# A nanobody against an RNA-binding S4 domain-containing protein

The target was an RNA-binding S4 domain-containing protein from the FCB group.

Target sequence: MRIDLFLKVSGLLKTRSIASRAIGSGAVKLNGVRAKASASVEAGSVIELVIPDGTELTLKVLVVPENTNVSRKDRKSLYSVLSREE

Starting nanobody, numbered sequentially like the target: QVQLQESGGGLVQAGGSLRLSCAASGSTSNIIFMGWYRQAPGKLRELVAAIDSRGKLDYADSVKGRFTISRDNAKNTVYLQMNSLKAEDTAVYYCNADLLERGKLQSYWGQGTQVTVSS

The two are predicted to dock like this:
Amino acid sequence: MRIDLFLKVSGLLKTRSIASRAIGSGAVKLNGVRAKASASVEAGSVIELVIPDGTELTLKVLVVPENTNVSRKDRKSLYSVLSREE
Amino acid sequence: QVQLQESGGGLVQAGGSLRLSCAASGSTSNIIFMGWYRQAPGKLRELVAAIDSRGKLDYADSVKGRFTISRDNAKNTVYLQMNSLKAEDTAVYYCNADLLERGKLQSYWGQGTQVTVSS
Repeated sequence: MRIDLFLKVSGLLKTRSIASRAIGSGAVKLNGVRAKASASVEAGSVIELVIPDGTELTLKVLVVPENTNVSRKDRKSLYSVLSREE
Repeated sequence: QVQLQESGGGLVQAGGSLRLSCAASGSTSNIIFMGWYRQAPGKLRELVAAIDSRGKLDYADSVKGRFTISRDNAKNTVYLQMNSLKAEDTAVYYCNADLLERGKLQSYWGQGTQVTVSS
């Protein structure tokens, strides 16, 4: 699954468009490296994300869903928060 | 630098048990996440079980009630007890550890150990 779609489906970012802009601005790292728009995530990937309020999240991908229909209650099960800096 | 050494894989009949071990060596003091992932031929890598530095456990739904992750902090070793094994559990099992060193995340993976469940 592409990283921009994962960020949207997991509820970490509201839209795929917002995710793409965050990636383009350098606010997203995948496995320690600045993410490319074409990058894919897999189970065990590490994502570092700076959200608009300046909070820095480090996330472990637990599950990559096979489709985009993830219920709101299942979204948080897709990842684990390893660290949070405000 | 961290090295991960996996052991305990092999061939087992359905309904049997295996215990996997993953020993971490090197600069292990800042490990914040350890876990097991598996990949079968032609399939995507998936979580099996994980434990974080606070002791939070995560299991794949497919293994709940059958597999147990545990950690020996003195040895920097995690274990995966696999009971009631099924043919669908056949995969290469990978140990993974994440470390936070001076604010920089480092992620390490073992070489993988084969688990084969025969019917």

All structures and binding outcomes described here came from computation, not from measurement.

## The CDR3 and CDR1 loops

When L105D was introduced into CDR3 of the parent sequence (the best design so far, here the starting one), predicted binding was greatly weakened. The leucine had packed against target V46, whereas the mutant could not be placed on the target with confidence. A charged side chain probably paid too much to shed its water beside a nonpolar strand residue.

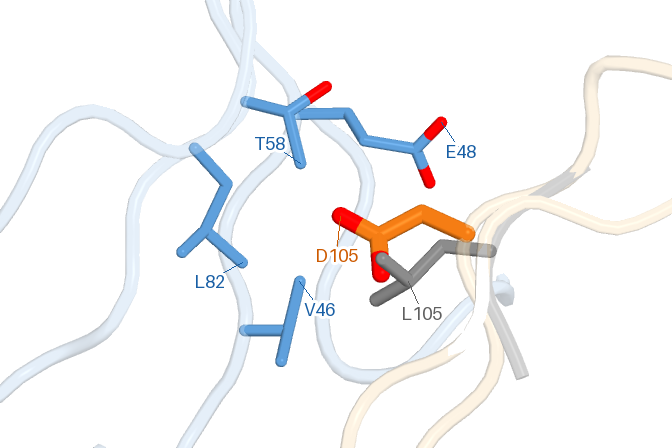
L105D laid onto the parent's pose near target V46, T58 and L82, with the old side chain gray, the new one orange and target residues blue. The close-ups each come from a single predicted structure, whose polar contacts are dashed; the text goes by what most predictions agree on, which may be fewer bonds.

With F33L in place in CDR1, predicted binding was stronger than for the parent sequence. The phenylalanine had touched target K60, L62 and L82. Leucine kept only K60, and binder D58 also lost its contact with L62. These losses did not explain the gain, though a nonaromatic side chain may have fitted more comfortably. F33L was carried forward.

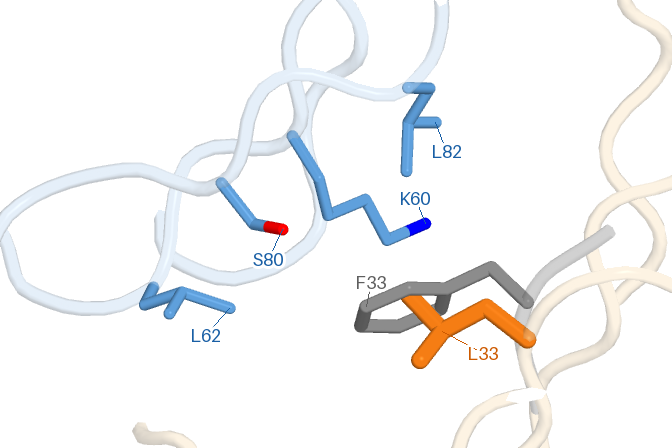
F33L with target K60, L62, S80 and L82.

In this binder, the CDR3 substitution D98F sharply reduced predicted binding. D98 had formed a salt bridge with target K60 while packing against K60 and L82, and the mutant had no reliable pose. Phenylalanine offered nonpolar surface but could not pair with the lysine's charge, a likely reason for the drop.

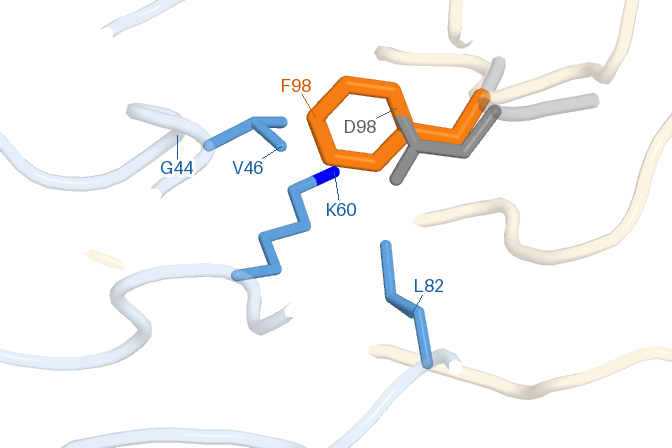
D98F with target G44, V46, K60 and L82.

Introducing S107H into CDR3 weakened predicted binding. The serine had only grazed target V46 and K60, while histidine packed against target N31 and V46. Binder D58 regained L62, but binder L105 lost V46. The larger ring may have competed with L105 for the same surface, so that its new contacts came at a neighbor's expense.

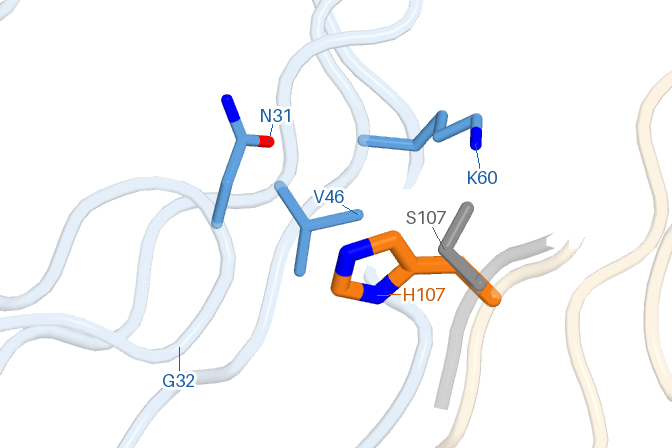
S107H with target N31, G32, V46 and K60.

## The surface around target L82

With L100N in CDR3, modelled binding was stronger than for the parent sequence. The leucine had just brushed target L82 and S83, and asparagine made no lasting contact at all, although binder D58 again packed against target L62. A polar side chain may simply have suited this marginal position better than a hydrophobic one with little to bury against. L100N joined F33L in the parent sequence.

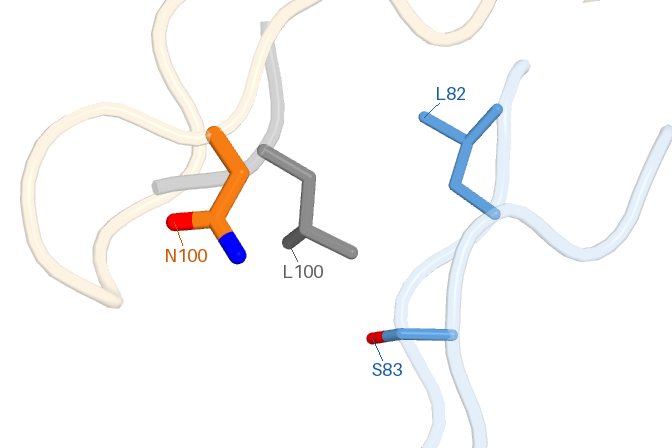
L100N with target L82 and S83.

The CDR1 substitution L33D greatly reduced predicted binding. In the current parent sequence, L33 rested on both target K60 and L82; with aspartate, no dependable pose emerged. An acid beside a lysine can look attractive, but lysine also has a long hydrocarbon stem. Position 33 apparently needed to cover that stem and the nearby leucine with nonpolar surface.

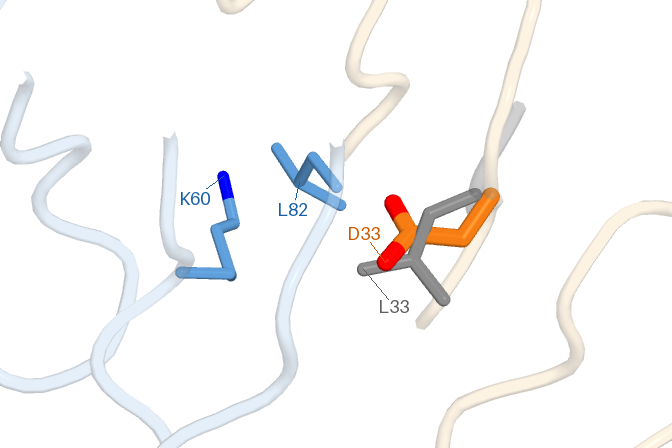
L33D laid onto the parent's pose, with target K60 and L82.

When I32L was introduced into CDR1, predicted binding was essentially unchanged. Isoleucine and leucine both packed against target L82. They share a size and differ in where they branch, a distinction to which this contact seemed indifferent. The parent sequence kept I32.

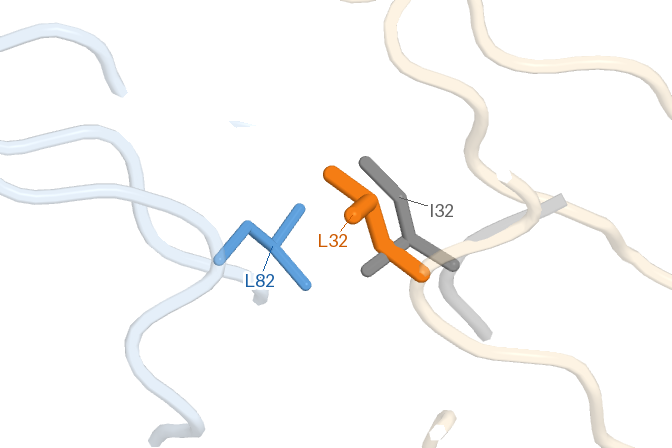
I32L with target L82.

## The aspartates of CDR2 and CDR3

With D58I in CDR2, predicted binding was far weaker than for the parent sequence. Binder D58 had packed against target L62, but isoleucine found no stable partner. The pose shifted, and binder L105 lost a contact it had by then made with target T58. A hydrophobic replacement might have seemed a natural match for L62, and the contacts did not reveal why it fared so poorly. The aspartate's shape or polarity may have helped set the binder's orientation.

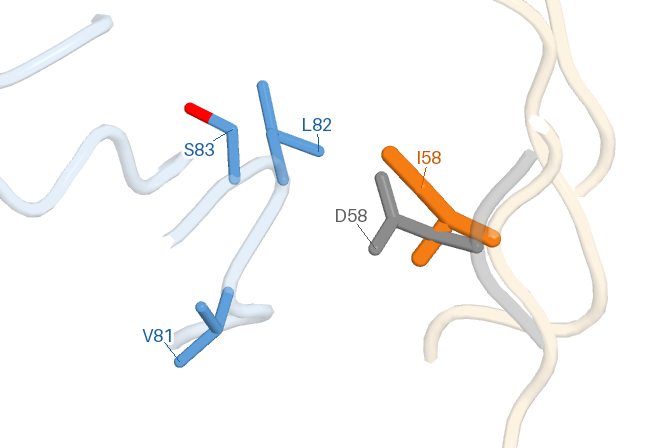
D58I with the old binder laid onto the new pose, showing target V81, L82 and S83.

In CDR3, D98L caused a large fall in predicted binding. The aspartate's salt bridge to target K60 and its packing on K60 and L82 gave way to an uncertain pose. Leucine is much closer to aspartate in size than phenylalanine is, so the two mutants together pointed to the missing charge, more than bulk, as the problem.

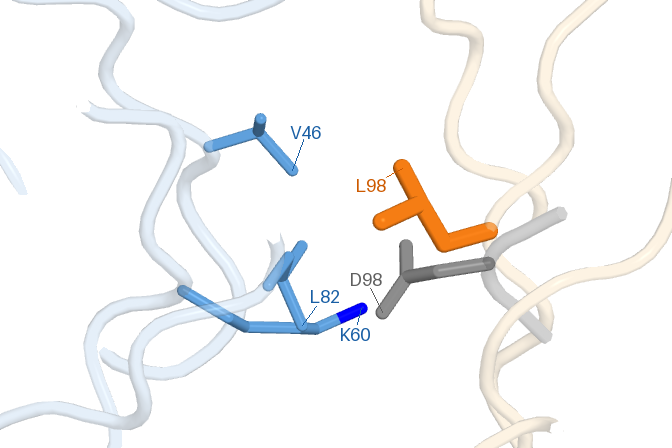
D98L with target V46, K60 and L82.

## Branched side chains facing target L82

Introducing I32V into CDR1 left predicted binding essentially unchanged. Isoleucine had packed against target L82, which the shorter valine only skimmed. Since loosening this contact cost nothing evident, it probably contributed little. The substitution was not kept.

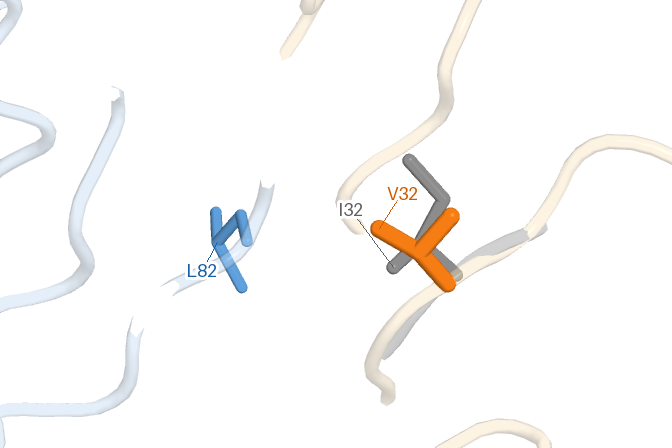
I32V with target L82.

With L105V in CDR3, predicted binding was stronger than for the parent sequence. L105 had been touching target V46, T58 and L82, and valine retained the last two. Binder D98 stopped packing against target K60 but kept its salt bridge, while binder K104 came close to target K29, a pairing of like charges. None of this obviously explained the gain. Valine may have let the loop sit better while preserving the nonpolar character that aspartate had removed. L105V was carried forward.

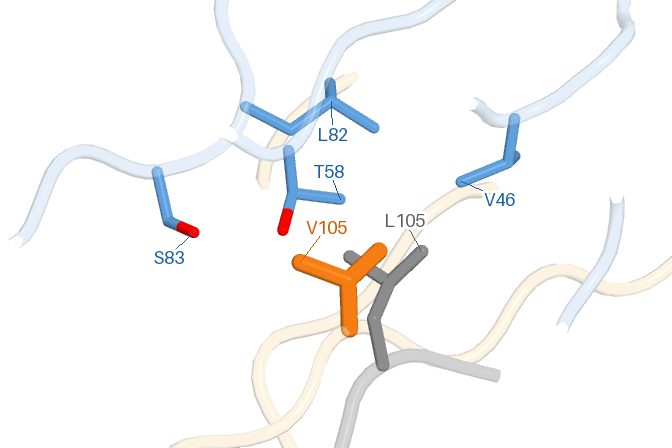
L105V with target V46, T58, L82 and S83.

Tried in this new parent sequence, I32V did not appreciably alter predicted binding. This time valine packed against target L82 just as isoleucine did. Binder N100 gained a hydrogen bond to the L82 backbone, the backbone of binder G103 gained one to target S83, and binder K104 no longer lay close to target K29. Although these changes looked favorable, they brought no net benefit, and I32 stayed.

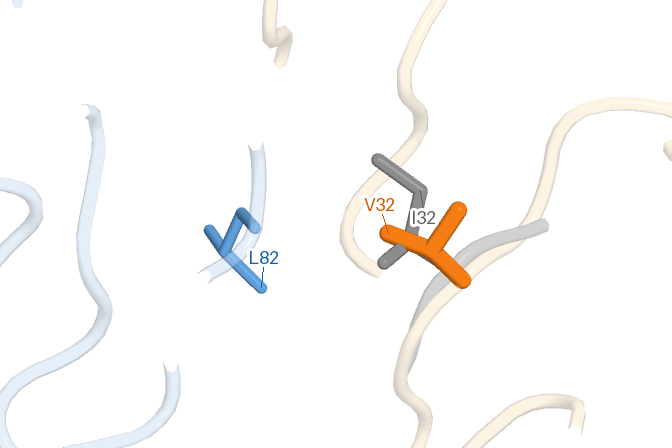
I32V in the parent carrying L105V, with target L82.

## Target K60 and its neighborhood

When S107R was introduced into CDR3, predicted binding was greatly weakened. By this stage S107 formed a hydrogen bond with target K60, and the arginine mutant could not be positioned reliably. Arginine removed the hydroxyl and added a long, positive side chain near a lysine, so crowding and repulsion were both plausible causes.

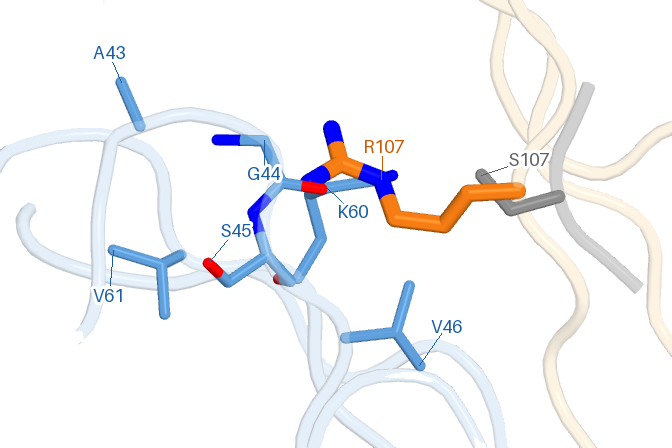
S107R laid onto the parent's pose, with target G44, V46 and K60 among the residues drawn.

With L33M in CDR1, predicted binding was about the same as for the parent sequence. Methionine preserved leucine's packing on target K60 and L82 and also reached target S80. The extra contact brought no evident advantage, suggesting that either nonaromatic hydrophobic side chain could do the job. L33 was retained.

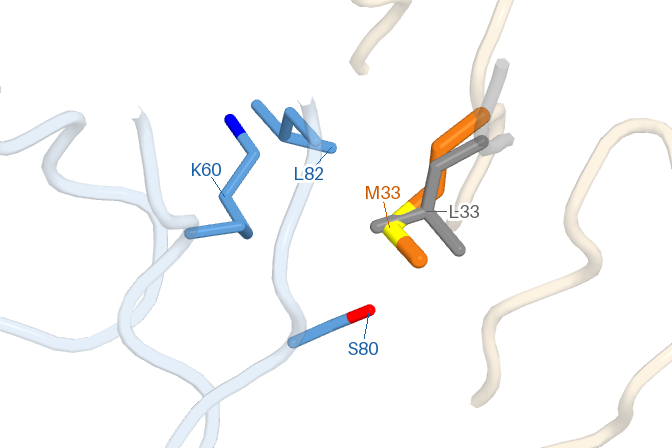
L33M with target K60, S80 and L82.

In CDR3, S107D sharply reduced predicted binding. Serine's hydrogen bond to target K60 was replaced by no identifiable salt bridge, as the mutant lacked a trustworthy pose. Since histidine, arginine and aspartate had all done worse than serine, charge sign alone could not be the explanation. The site seemed to prefer a small, neutral side chain, perhaps because binder D98 already supplied the countercharge for K60.

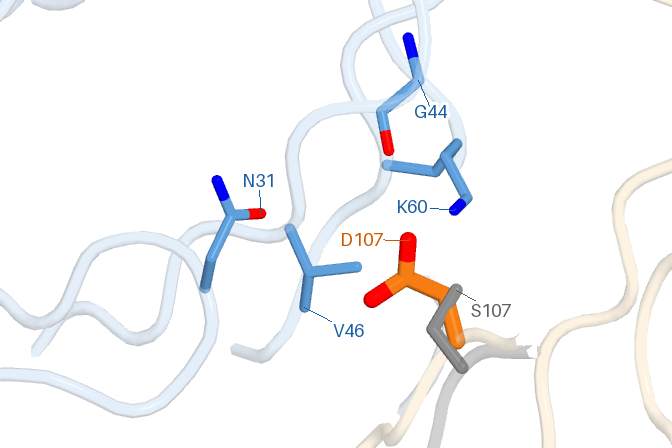
S107D laid onto the parent's pose, with target N31, G44, V46 and K60.

Introducing I32K into CDR1 left predicted binding essentially unchanged, and it was not kept. Lysine packed against target L82 as isoleucine had, presumably using its hydrocarbon stem while its charged tip stayed in water. Such tolerance suggested a position at the rim of the interface.

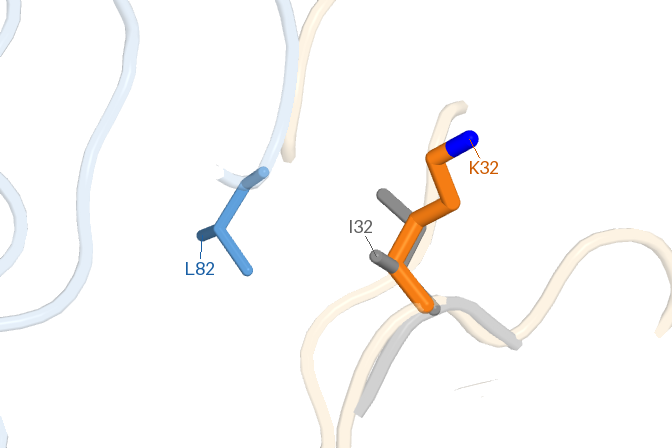
I32K with target L82.

## The interface as a whole

The best design carried F33L, L100N and L105V. It was predicted to bind far better than the starting nanobody, and its interface was modelled with confidence.

Final sequence: QVQLQESGGGLVQAGGSLRLSCAASGSTSNIILMGWYRQAPGKLRELVAAIDSRGKLDYADSVKGRFTISRDNAKNTVYLQMNSLKAEDTAVYYCNADLNERGKVQSYWGQGTQVTVSS

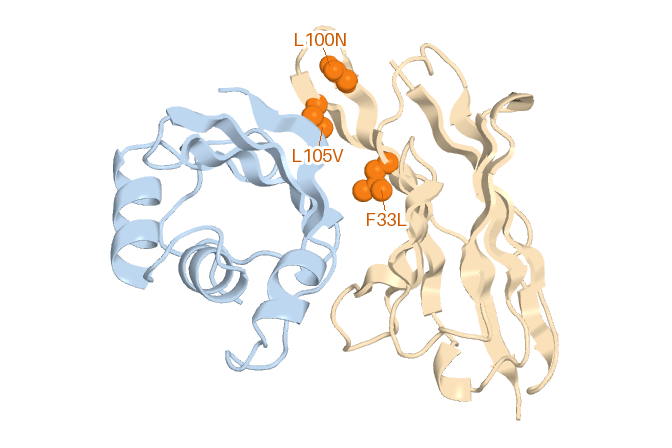
The final complex, with the target pale blue, the binder pale orange and the side chains that differ from the start as orange spheres.

The predictions favored a binder built around target K60 and L82. For K60, that meant a salt bridge from binder D98, hydrogen bonds from N96 and the small S107, and nonpolar cover from leucine or methionine at position 33. Positions 33 and 98 also touched L82, as did binder 105, where valine did best and reached target T58 too. Binder D58 was preferred over isoleucine beside target L62, and asparagine over leucine at binder 100. Position 32 accepted isoleucine, leucine, valine or lysine.

The binder's framework completed the interface, with Y37 on target A43 and G44, W109 on G44, L47 on L62, and R45 forming a salt bridge to E42 and a hydrogen bond to the A43 backbone. These residues, like N96, were never varied, so their importance remained untested.

The predictions argued against aspartate at binder 33 or 105, hydrophobic replacements for D58 or D98, and bulky or charged residues at 107. They favored well-matched side chains around K60 and L82 over simply adding contacts.